The target is a disease resistance protein from *Morus notabilis*, possibly one domain of it, and the binder is an 84-residue minibinder.

Target sequence: MPCLHSLKITKCHNLEKLPDFLQMTPLQNLSIKKSKILQRNVRKGTGKEWYKIFHVPNIQINKKYVQKNGVWIQKDESDDGETSSSE

Starting binder: QEVIELPASPNYRFYFRRDGKPFPDLEKLTKGKATVEVTSPSGKHSALLILPPNLSEKETQRIVDRFLERAAALIEKEEAKLQQ

Here is the predicted structure of the unmutated complex.
Amino acid sequence: MPCLHSLKITKCHNLEKLPDFLQMTPLQNLSIKKSKILQRNVRKGTGKEWYKIFHVPNIQINKKYVQKNGVWIQKDESDDGETSSSE
Amino acid sequence: QEVIELPASPNYRFYFRRDGKPFPDLEKLTKGKATVEVTSPSGKHSALLILPPNLSEKETQRIVDRFLERAAALIEKEEAKLQQ
């Protein structure tokens, strides 16, 4: 049985898909950076791979939350204030 | 720190840690390379895949899929040992 908490994918520009077992994984944090094809494919509403990760409470794309504490964030900007502020 | 190479391809690195700490200095070693990192529910185990440059889409997909499958299985096994 898959048992993962956090997954970070960096610079995988040729990666298109995620393994199907992620749907059943209690993943809490997903971070995708500099992985253009995968980033497009995991977009809510348009991405073919979104169904594999919609259960993940915290999803960051290029260090910006697109889903935080289980709540999807519509804007591309960091509008939560506290969670995306970086010094 | 343990290096585990997948049987079909010696050109990429699979690292595993049991101490819950981030992989030190590996960002310097992984400069410019694709990486996939996973951590366990306890926070004590993590696995890191470093891919070589110039892999095809098919090769990248196959290697990442195998890494995630193997890492999840290894983490499950090691998490079970924490129940001692």

Every structure, contact and effect described here comes from a computational model; the effects are likely, but none has been tested by experiment.

The first mutant carried three substitutions: A34->E, Q61->R and E76->K. In the starting binder, the incumbent at this point, A34 lay on strand 3 against target C12. Q61, on helix 2, used its side chain to hydrogen-bond the backbone of target E16 and K17, and E76, further along that helix, did the same with the backbone of target M1. The combination was predicted to be neutral, so the starting binder remained the incumbent. E34 now lay against target K11, C12 and H13, while R61 still packed on target K17 but brought its positive charge close to K17 and K52 of the target. K76 kept only slight contact with M1. The acid near K11 may have offset the crowding of like charges around R61.

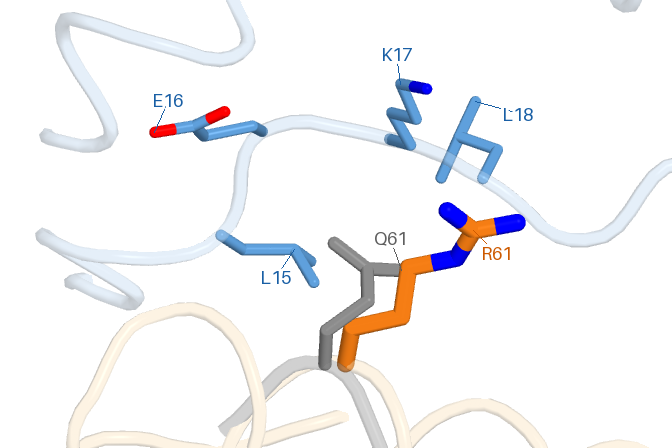
Close-up of Q61->R beside target residues L15, E16, K17 and L18, with the old side chain in gray, the new one in orange and the target in blue. Only one of the repeated predictions is pictured each time, with dashes for its possible hydrogen bonds; a bond that most other predictions lack is treated as absent in the text.

The next mutant returned to the incumbent and introduced T39->K, T60->I and Q61->I. T39, on strand 3, paired backbone to backbone with target H5 and S6, and its side chain also hydrogen-bonded the backbone of S6. T60, on helix 2, packed against target N14 and L15. Together the substitutions were expected to reduce affinity, and they were dropped. K39 kept the backbone pairing but lost the side-chain bond to S6. I60 and I61 both packed on L15, and the polar link from position 61 to E16 and K17 was gone. Lost side-chain hydrogen bonds are a plausible reason, though the three changes cannot be separated.

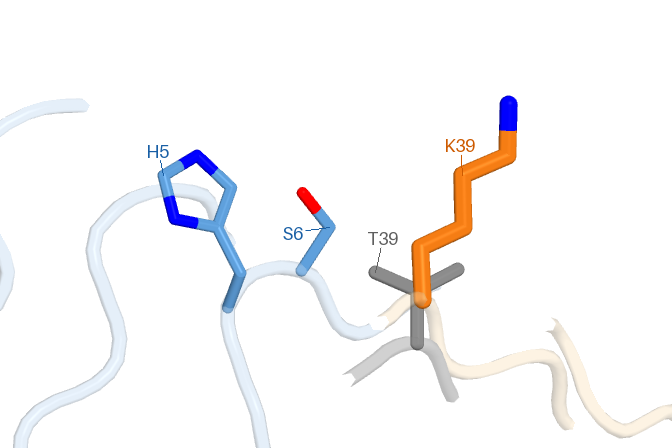
Close-up of T39->K beside target residues H5 and S6.

K33->R, E57->D and V64->A came next, again on the starting binder. K33, in a loop, only grazed target T10 and K11. E57, on helix 2, held its negative charge near that of target E16, and V64, on the same helix, packed on target L15. The modelled interface was essentially unchanged, and the incumbent stood. R33 made the same slight contacts as the lysine. D57 touched target N14 but was still an acid near an acid, and the smaller A64 had little hold on L15. The charges at positions 33 and 57 were preserved, which may explain why so little changed.

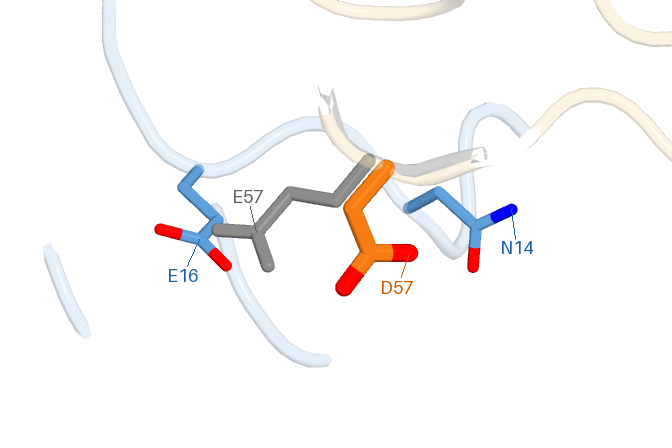
Close-up of E57->D beside target residues N14 and E16.

Two substitutions followed: T35->V and P53->L. T35, in strand 3, paired with target T10 through backbone hydrogen bonds alone, and P53, in a loop, had no steady contact with the target. The modelled interface improved, and this mutant became the new incumbent, so V35 and L53 were carried forward. V35 kept the backbone pairing with T10, as a swap of side chain can. L53 now packed on target K11 and H13, where the proline had touched nothing. That added nonpolar contact is a reasonable explanation, but the two changes were made together and neither can claim the gain.

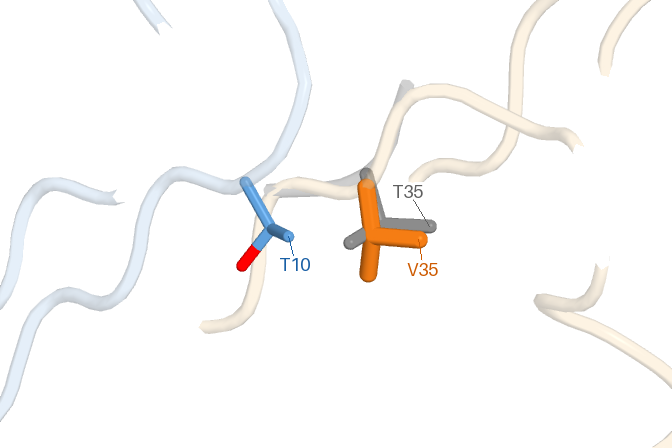
Close-up of T35->V beside target residue T10.

On the new incumbent, the next mutant combined G32->E with I75->W. G32 sat in a loop with a faint contact to target K11, and I75, on helix 2, lightly touched target C3 and L4. This pair was a predicted loss, and it was not kept. E32 did no more at K11 than the glycine had. W75 packed more fully on C3 and L4, and nearby P41 and E79 of the binder picked up contacts with target H5 and C3 respectively. The contacts therefore do not account for the loss; the strain of fitting a large aromatic ring is one possibility they would not show.

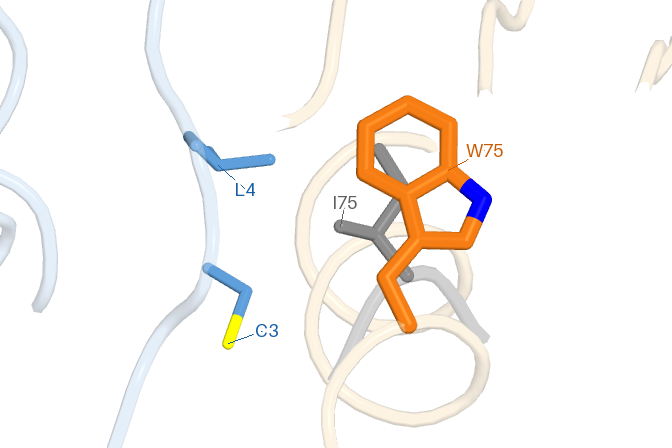
Close-up of I75->W beside target residues C3 and L4.

E57->I and A72->V were then tried on the incumbent. E57 touched target N14 while its charge sat near that of E16, and A72, on helix 2, packed against target L4 and F21. The pair was predicted to be tolerated, with no real change, and the incumbent stayed as it was. I57 packed on both N14 and E16, removing the clash of like charges. V72 kept L4 and F21 and reached target P2 as well. A slightly larger nonpolar side chain seems to fit beside L4 and F21, though without a visible benefit.

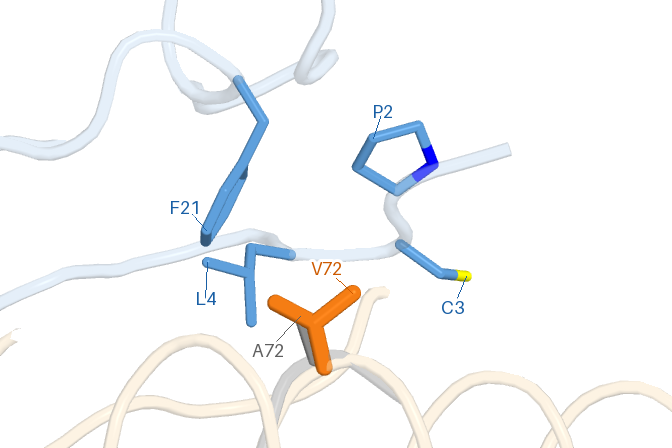
Close-up of A72->V beside target residues P2, C3, L4 and F21.

The following mutant carried V36->Y, P41->L and Q61->S. V36, on strand 3, packed on target I9. P41, in the loop after that strand, rested on target C3, and Q61 held the backbone of E16 and K17. The combination was predicted to be severely damaging and was discarded. Y36 spread over I9, C12 and L15 of the target, and L41 gained a backbone pairing with C3 and a contact with H5. S61, however, only brushed L15, and the E76 bond to M1 disappeared. Serine is probably too short to replace the glutamine's hydrogen bonds, but the share of each change is unknown.

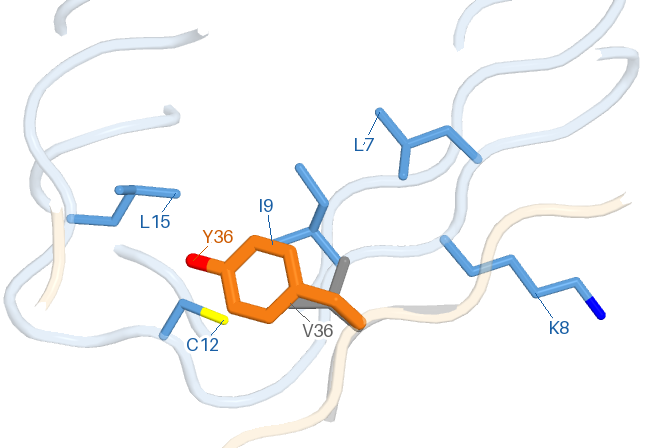
Close-up of V36->Y beside target residues L7, K8, I9, C12 and L15.

Next, the incumbent received A34->D, V35->Y and Q61->W. A34 packed on target C12, V35 paired with T10 through its backbone, and Q61 made its side-chain bonds to the backbone of E16 and K17. The modelled interface deteriorated sharply, and the incumbent was retained. D34 touched K11 and C12, Y35 kept the pairing and added side-chain contact with T10, and W61 packed on L15 and K17 without the hydrogen bonds. Elsewhere, L53 lost K11, A72 lost F21, and E76 lost its bond to M1. Tryptophan cannot reproduce the glutamine's paired polar contacts, which may be part of the cause.

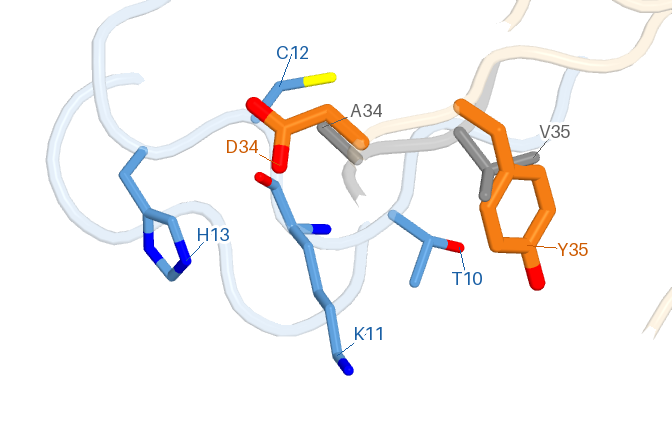
Close-up of V35->Y and A34->D beside target residues T10, K11, C12 and H13.

V35->P, L55->R and A72->Q were the next substitutions on the incumbent. V35 supplied backbone pairing to T10, L55 was a loop residue whose backbone hydrogen-bonded target N14, and A72 packed on L4 and F21. The predicted effect was negligible, so nothing was carried forward. P35 was still modelled with its backbone bond to T10, and R55 kept its own to N14. Q72 held L4 and F21, touched P2, and added a side-chain hydrogen bond to the backbone of M1. At position 55 the contact came from the backbone, which may be why so different a side chain was accepted.

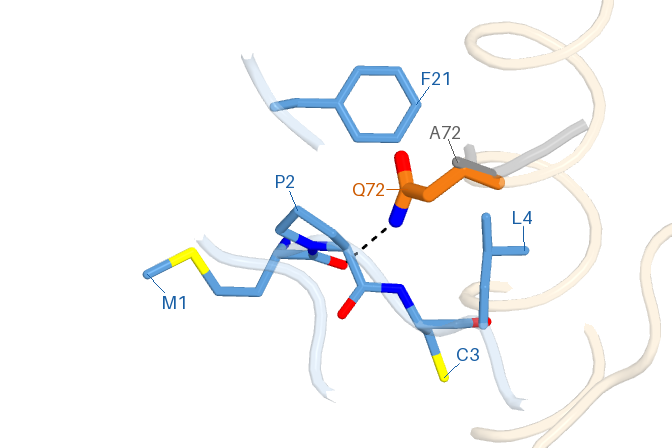
Close-up of A72->Q beside target residues M1, P2, C3, L4 and F21.

Another mutant of the incumbent combined A34->D, L68->I and A72->Y. A34 packed on C12, L68, on helix 2, packed on target P19 and F21, and A72 sat against L4 and F21. A large loss was predicted, and the incumbent remained in place. D34 touched K11 and C12, and I68 kept P19 and F21 while adding L7. Y72 gave up both L4 and F21 and packed on target T25 instead, while E76 lost its contacts with M1 and L53 lost K11. Tyrosine may simply be too bulky for the small alanine's place, although D34 was also present.

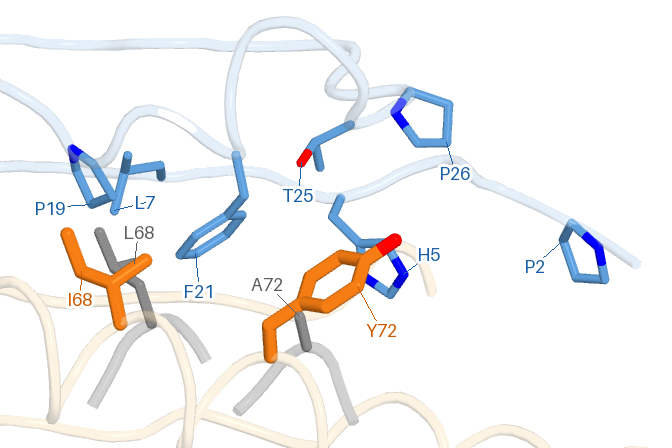
Close-up of L68->I and A72->Y beside target residues P2, H5, L7, P19, F21, T25 and P26.

V35->A, L53->M and E76->V were then placed on the incumbent. V35 paired with T10 through its backbone, L53 packed on K11 and H13, and E76 hydrogen-bonded the backbone of M1 and packed on that residue. The modelled interface held level, and the incumbent was unchanged. A35 kept the pairing. M53 stayed on K11 and H13, and its backbone gained a hydrogen bond to H13. V76 made only light contacts with M1, P2 and C3. Methionine, like leucine, is flexible and nonpolar, which fits its acceptance at position 53.

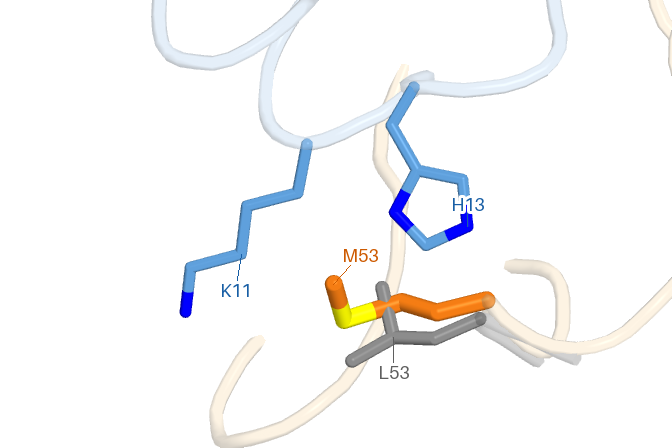
Close-up of L53->M beside target residues K11 and H13.

The next pair was L53->F and E57->V, which altered the loop contact with K11 and H13 and the acid lying near N14 and E16. Predicted affinity was again about level, and neither substitution was adopted. F53 packed on the same two target residues as the leucine had. V57 packed on N14 and E16 and no longer set one negative charge beside another. An aromatic ring appears to serve as well as an aliphatic chain at position 53, and taking away the acid at 57 brought no visible gain.

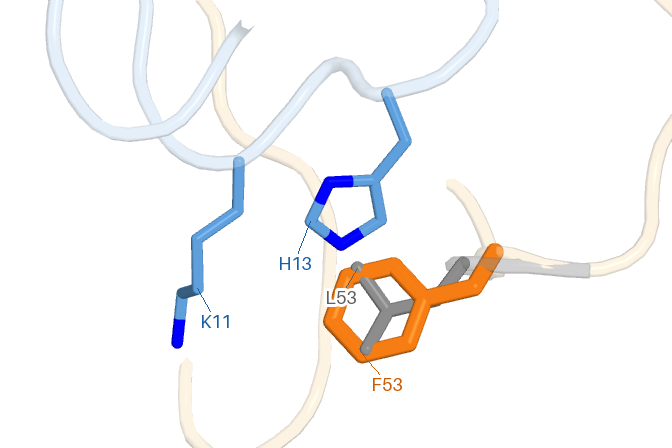
Close-up of L53->F beside target residues K11 and H13.

A34->Q and A72->D followed, again on the incumbent. The first alanine packed on C12 and the second on L4 and F21. The pair was predicted to be tolerated, and the incumbent stood. Q34 touched K11 as well as C12. D72 kept its contacts with L4 and F21 and added a side-chain hydrogen bond to the backbone of C3. L53 exchanged its packing on K11 for a backbone hydrogen bond to H13. The new polar bond may have paid for placing a charge beside nonpolar neighbors.

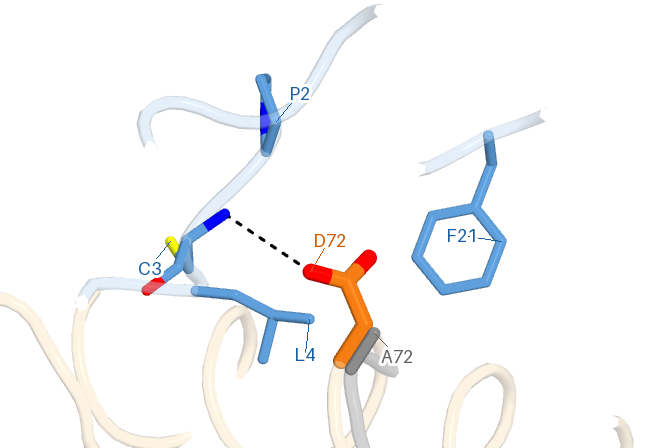
Close-up of A72->D beside target residues P2, C3, L4 and F21.

The mutant after that brought together E37->Q, P52->R and E57->K. E37, on strand 3, paired with target K8 through its backbone, P52 sat in a loop without steady target contact, and E57 lay against N14 with its charge near that of E16. The substitutions were predicted to be advantageous, and the mutant became the incumbent, carrying Q37, R52 and K57 forward along with V35 and L53. Q37 kept the pairing with K8, and R52 still touched nothing steadily. K57 stayed on N14 and formed a salt bridge with E16. Turning a repulsion into an attraction is the likeliest contribution visible, though the three changes were not tested apart.

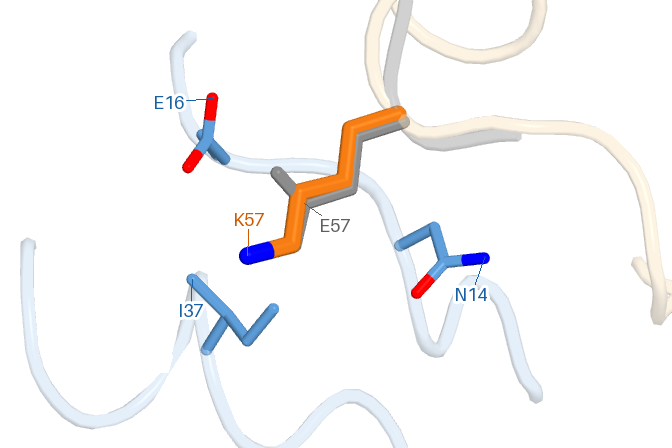
Close-up of E57->K beside target residues N14, E16 and I37.

On this updated incumbent, K33->M and E76->M were tried. K33 had faint contacts with T10 and K11, and E76 hydrogen-bonded the backbone of M1 and packed on it. No meaningful change was predicted, and the incumbent was kept. M33 still grazed K11, and M76 packed on M1 without the hydrogen bond. Nonpolar contact between the two methionines may have made up for the missing polar one.

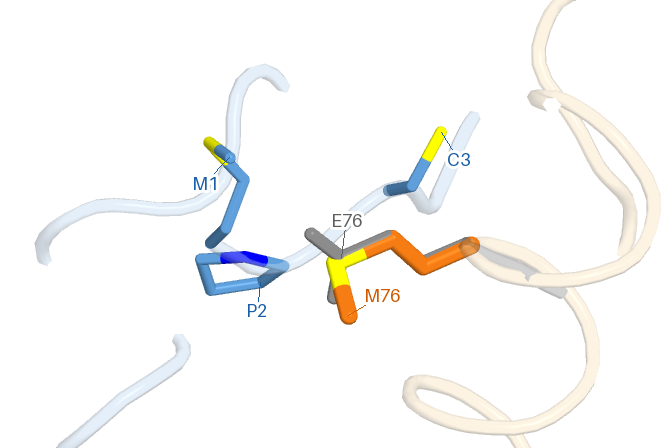
Close-up of E76->M beside target residues M1, P2 and C3.

T39->V and T60->D came next. T39 combined backbone pairing to H5 and S6 with a side-chain bond to the backbone of S6, and T60 packed on N14 and L15. The pair was expected to reduce affinity, and the incumbent was left as it was. V39 kept the pairing and packed on S6, but it could not make the side-chain hydrogen bond. D60 bonded to N14 yet left L15, and the backbone bond from L55 to N14 was lost. Valine's lack of a polar group is a likely factor, with D60 an equally possible one.

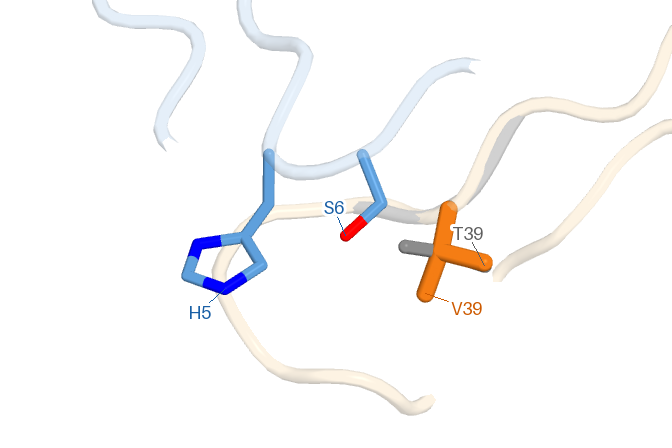
Close-up of T39->V beside target residues H5 and S6.

The incumbent was then given V36->M, L53->K and S56->Q. V36 packed on I9, L53 on K11, and S56, in the loop leading to helix 2, just touched N14. The modelled interface deteriorated, and the mutant was set aside. M36 kept I9 and added L7, and Q56 did no more than the serine. K53 had no steady contact with the target. A lysine would be expected to avoid the positive K11, which may explain that lost contact, though M36 could also have contributed to the decline.

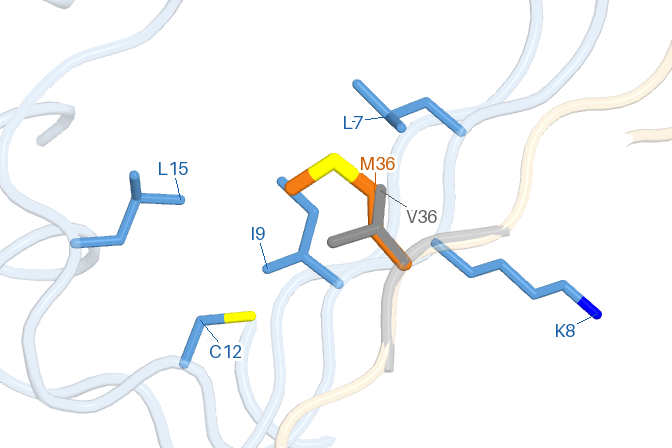
Close-up of V36->M beside target residues L7, K8, I9, C12 and L15.

L53->I, E69->L and I75->Q formed the next mutant. L53 packed on K11, E69, on helix 2, packed on F21, and I75 lightly touched C3 and L4. The model foresaw little difference, and the incumbent stayed. I53 shifted its contact to H13, and L69 remained on F21. Q75 packed on C3 and hydrogen-bonded its backbone through the side chain. The nonpolar character of position 53 was preserved, in keeping with the neutral result.

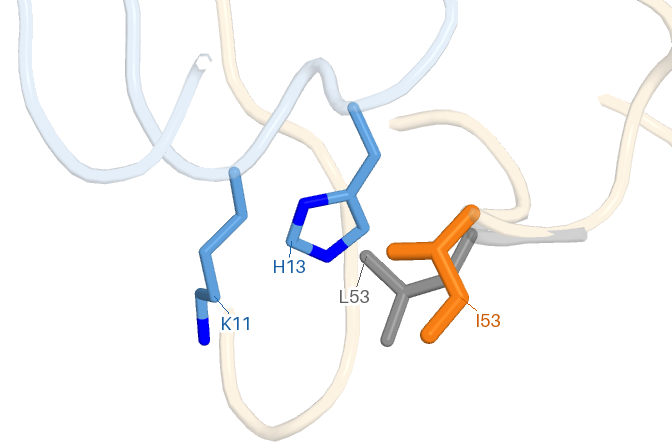
Close-up of L53->I beside target residues K11 and H13.

One more mutant of the incumbent carried V64->Y, L68->E and E69->G. V64 packed on L15, L68 on P19 and F21, and E69 on F21. Its predicted affinity was about equal to the incumbent's, so it was not adopted. Y64 reached I9, L15, L18 and P19, and E68 still packed on P19 and F21, while G69 barely met F21. The salt bridge from K57 to E16 was lost, as was the contact of A72 with L4. The broad aromatic contact of Y64 may have balanced these losses.

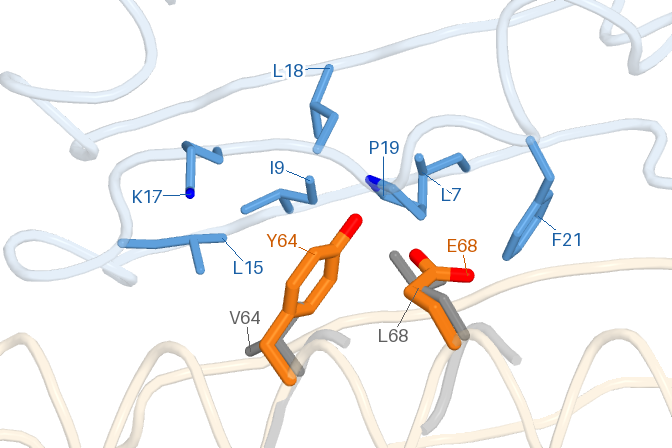
Close-up of V64->Y and L68->E beside target residues L7, I9, L15, K17, L18, P19 and F21.

The best design overall was therefore the incumbent with T35->V, E37->Q, P52->R, P53->L and E57->K, predicted to bind better than the starting binder.

Final binder: QEVIELPASPNYRFYFRRDGKPFPDLEKLTKGKAVVQVTSPSGKHSALLILRLNLSKKETQRIVDRFLERAAALIEKEEAKLQQ

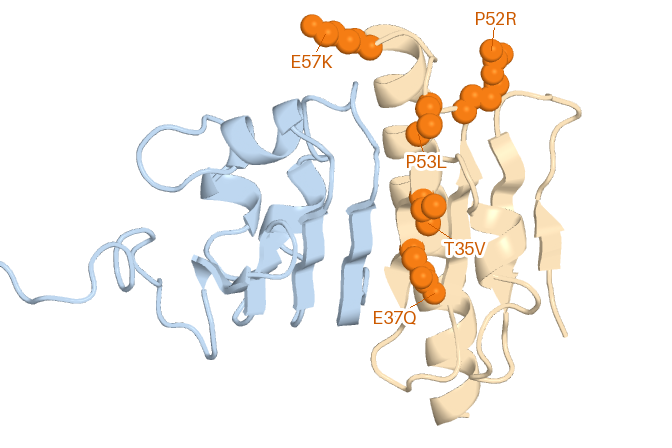
The whole final complex, with the target in pale blue, the binder in pale orange and the side chains that differ from the start as orange spheres.

The predictions favor a binder that meets this target along two surfaces. The first is strand 3, whose backbone pairs with the target strand from H5 to T10. Where only the backbone makes the contact, as at position 35, the side chain has some freedom: valine, alanine and proline all appeared in acceptable mutants. Position 39 is best left as threonine, whose side chain also bonds to S6; both replacements accompanied losses, though position 60 changed each time too. Position 36 favors the compact valine against I9, since tyrosine and methionine each appeared in weaker combinations.

The second surface is helix 2. Glutamine at position 61 suits the exposed backbone of E16 and K17. Arginine was tolerated there, while isoleucine, serine and tryptophan came only in losing company. Position 57 faces the acidic E16, so a lysine is the favored choice, although its benefit was never isolated and one neutral mutant lost the salt bridge. Position 72 accepts valine, glutamine or aspartate beside L4 and F21, but tyrosine is a risk. Positions 64 and 76 are forgiving, and the bond from E76 to M1 appears dispensable.

Between these surfaces, position 53 favors a nonpolar side chain near K11 and H13: leucine, methionine, phenylalanine and isoleucine all served, while lysine lost the contact in a weaker mutant. Above all, more contact did not reliably mean a better prediction. Large aromatic residues at positions 35, 36, 61, 72 and 75 all came with losses, so they call for caution, and for testing one at a time.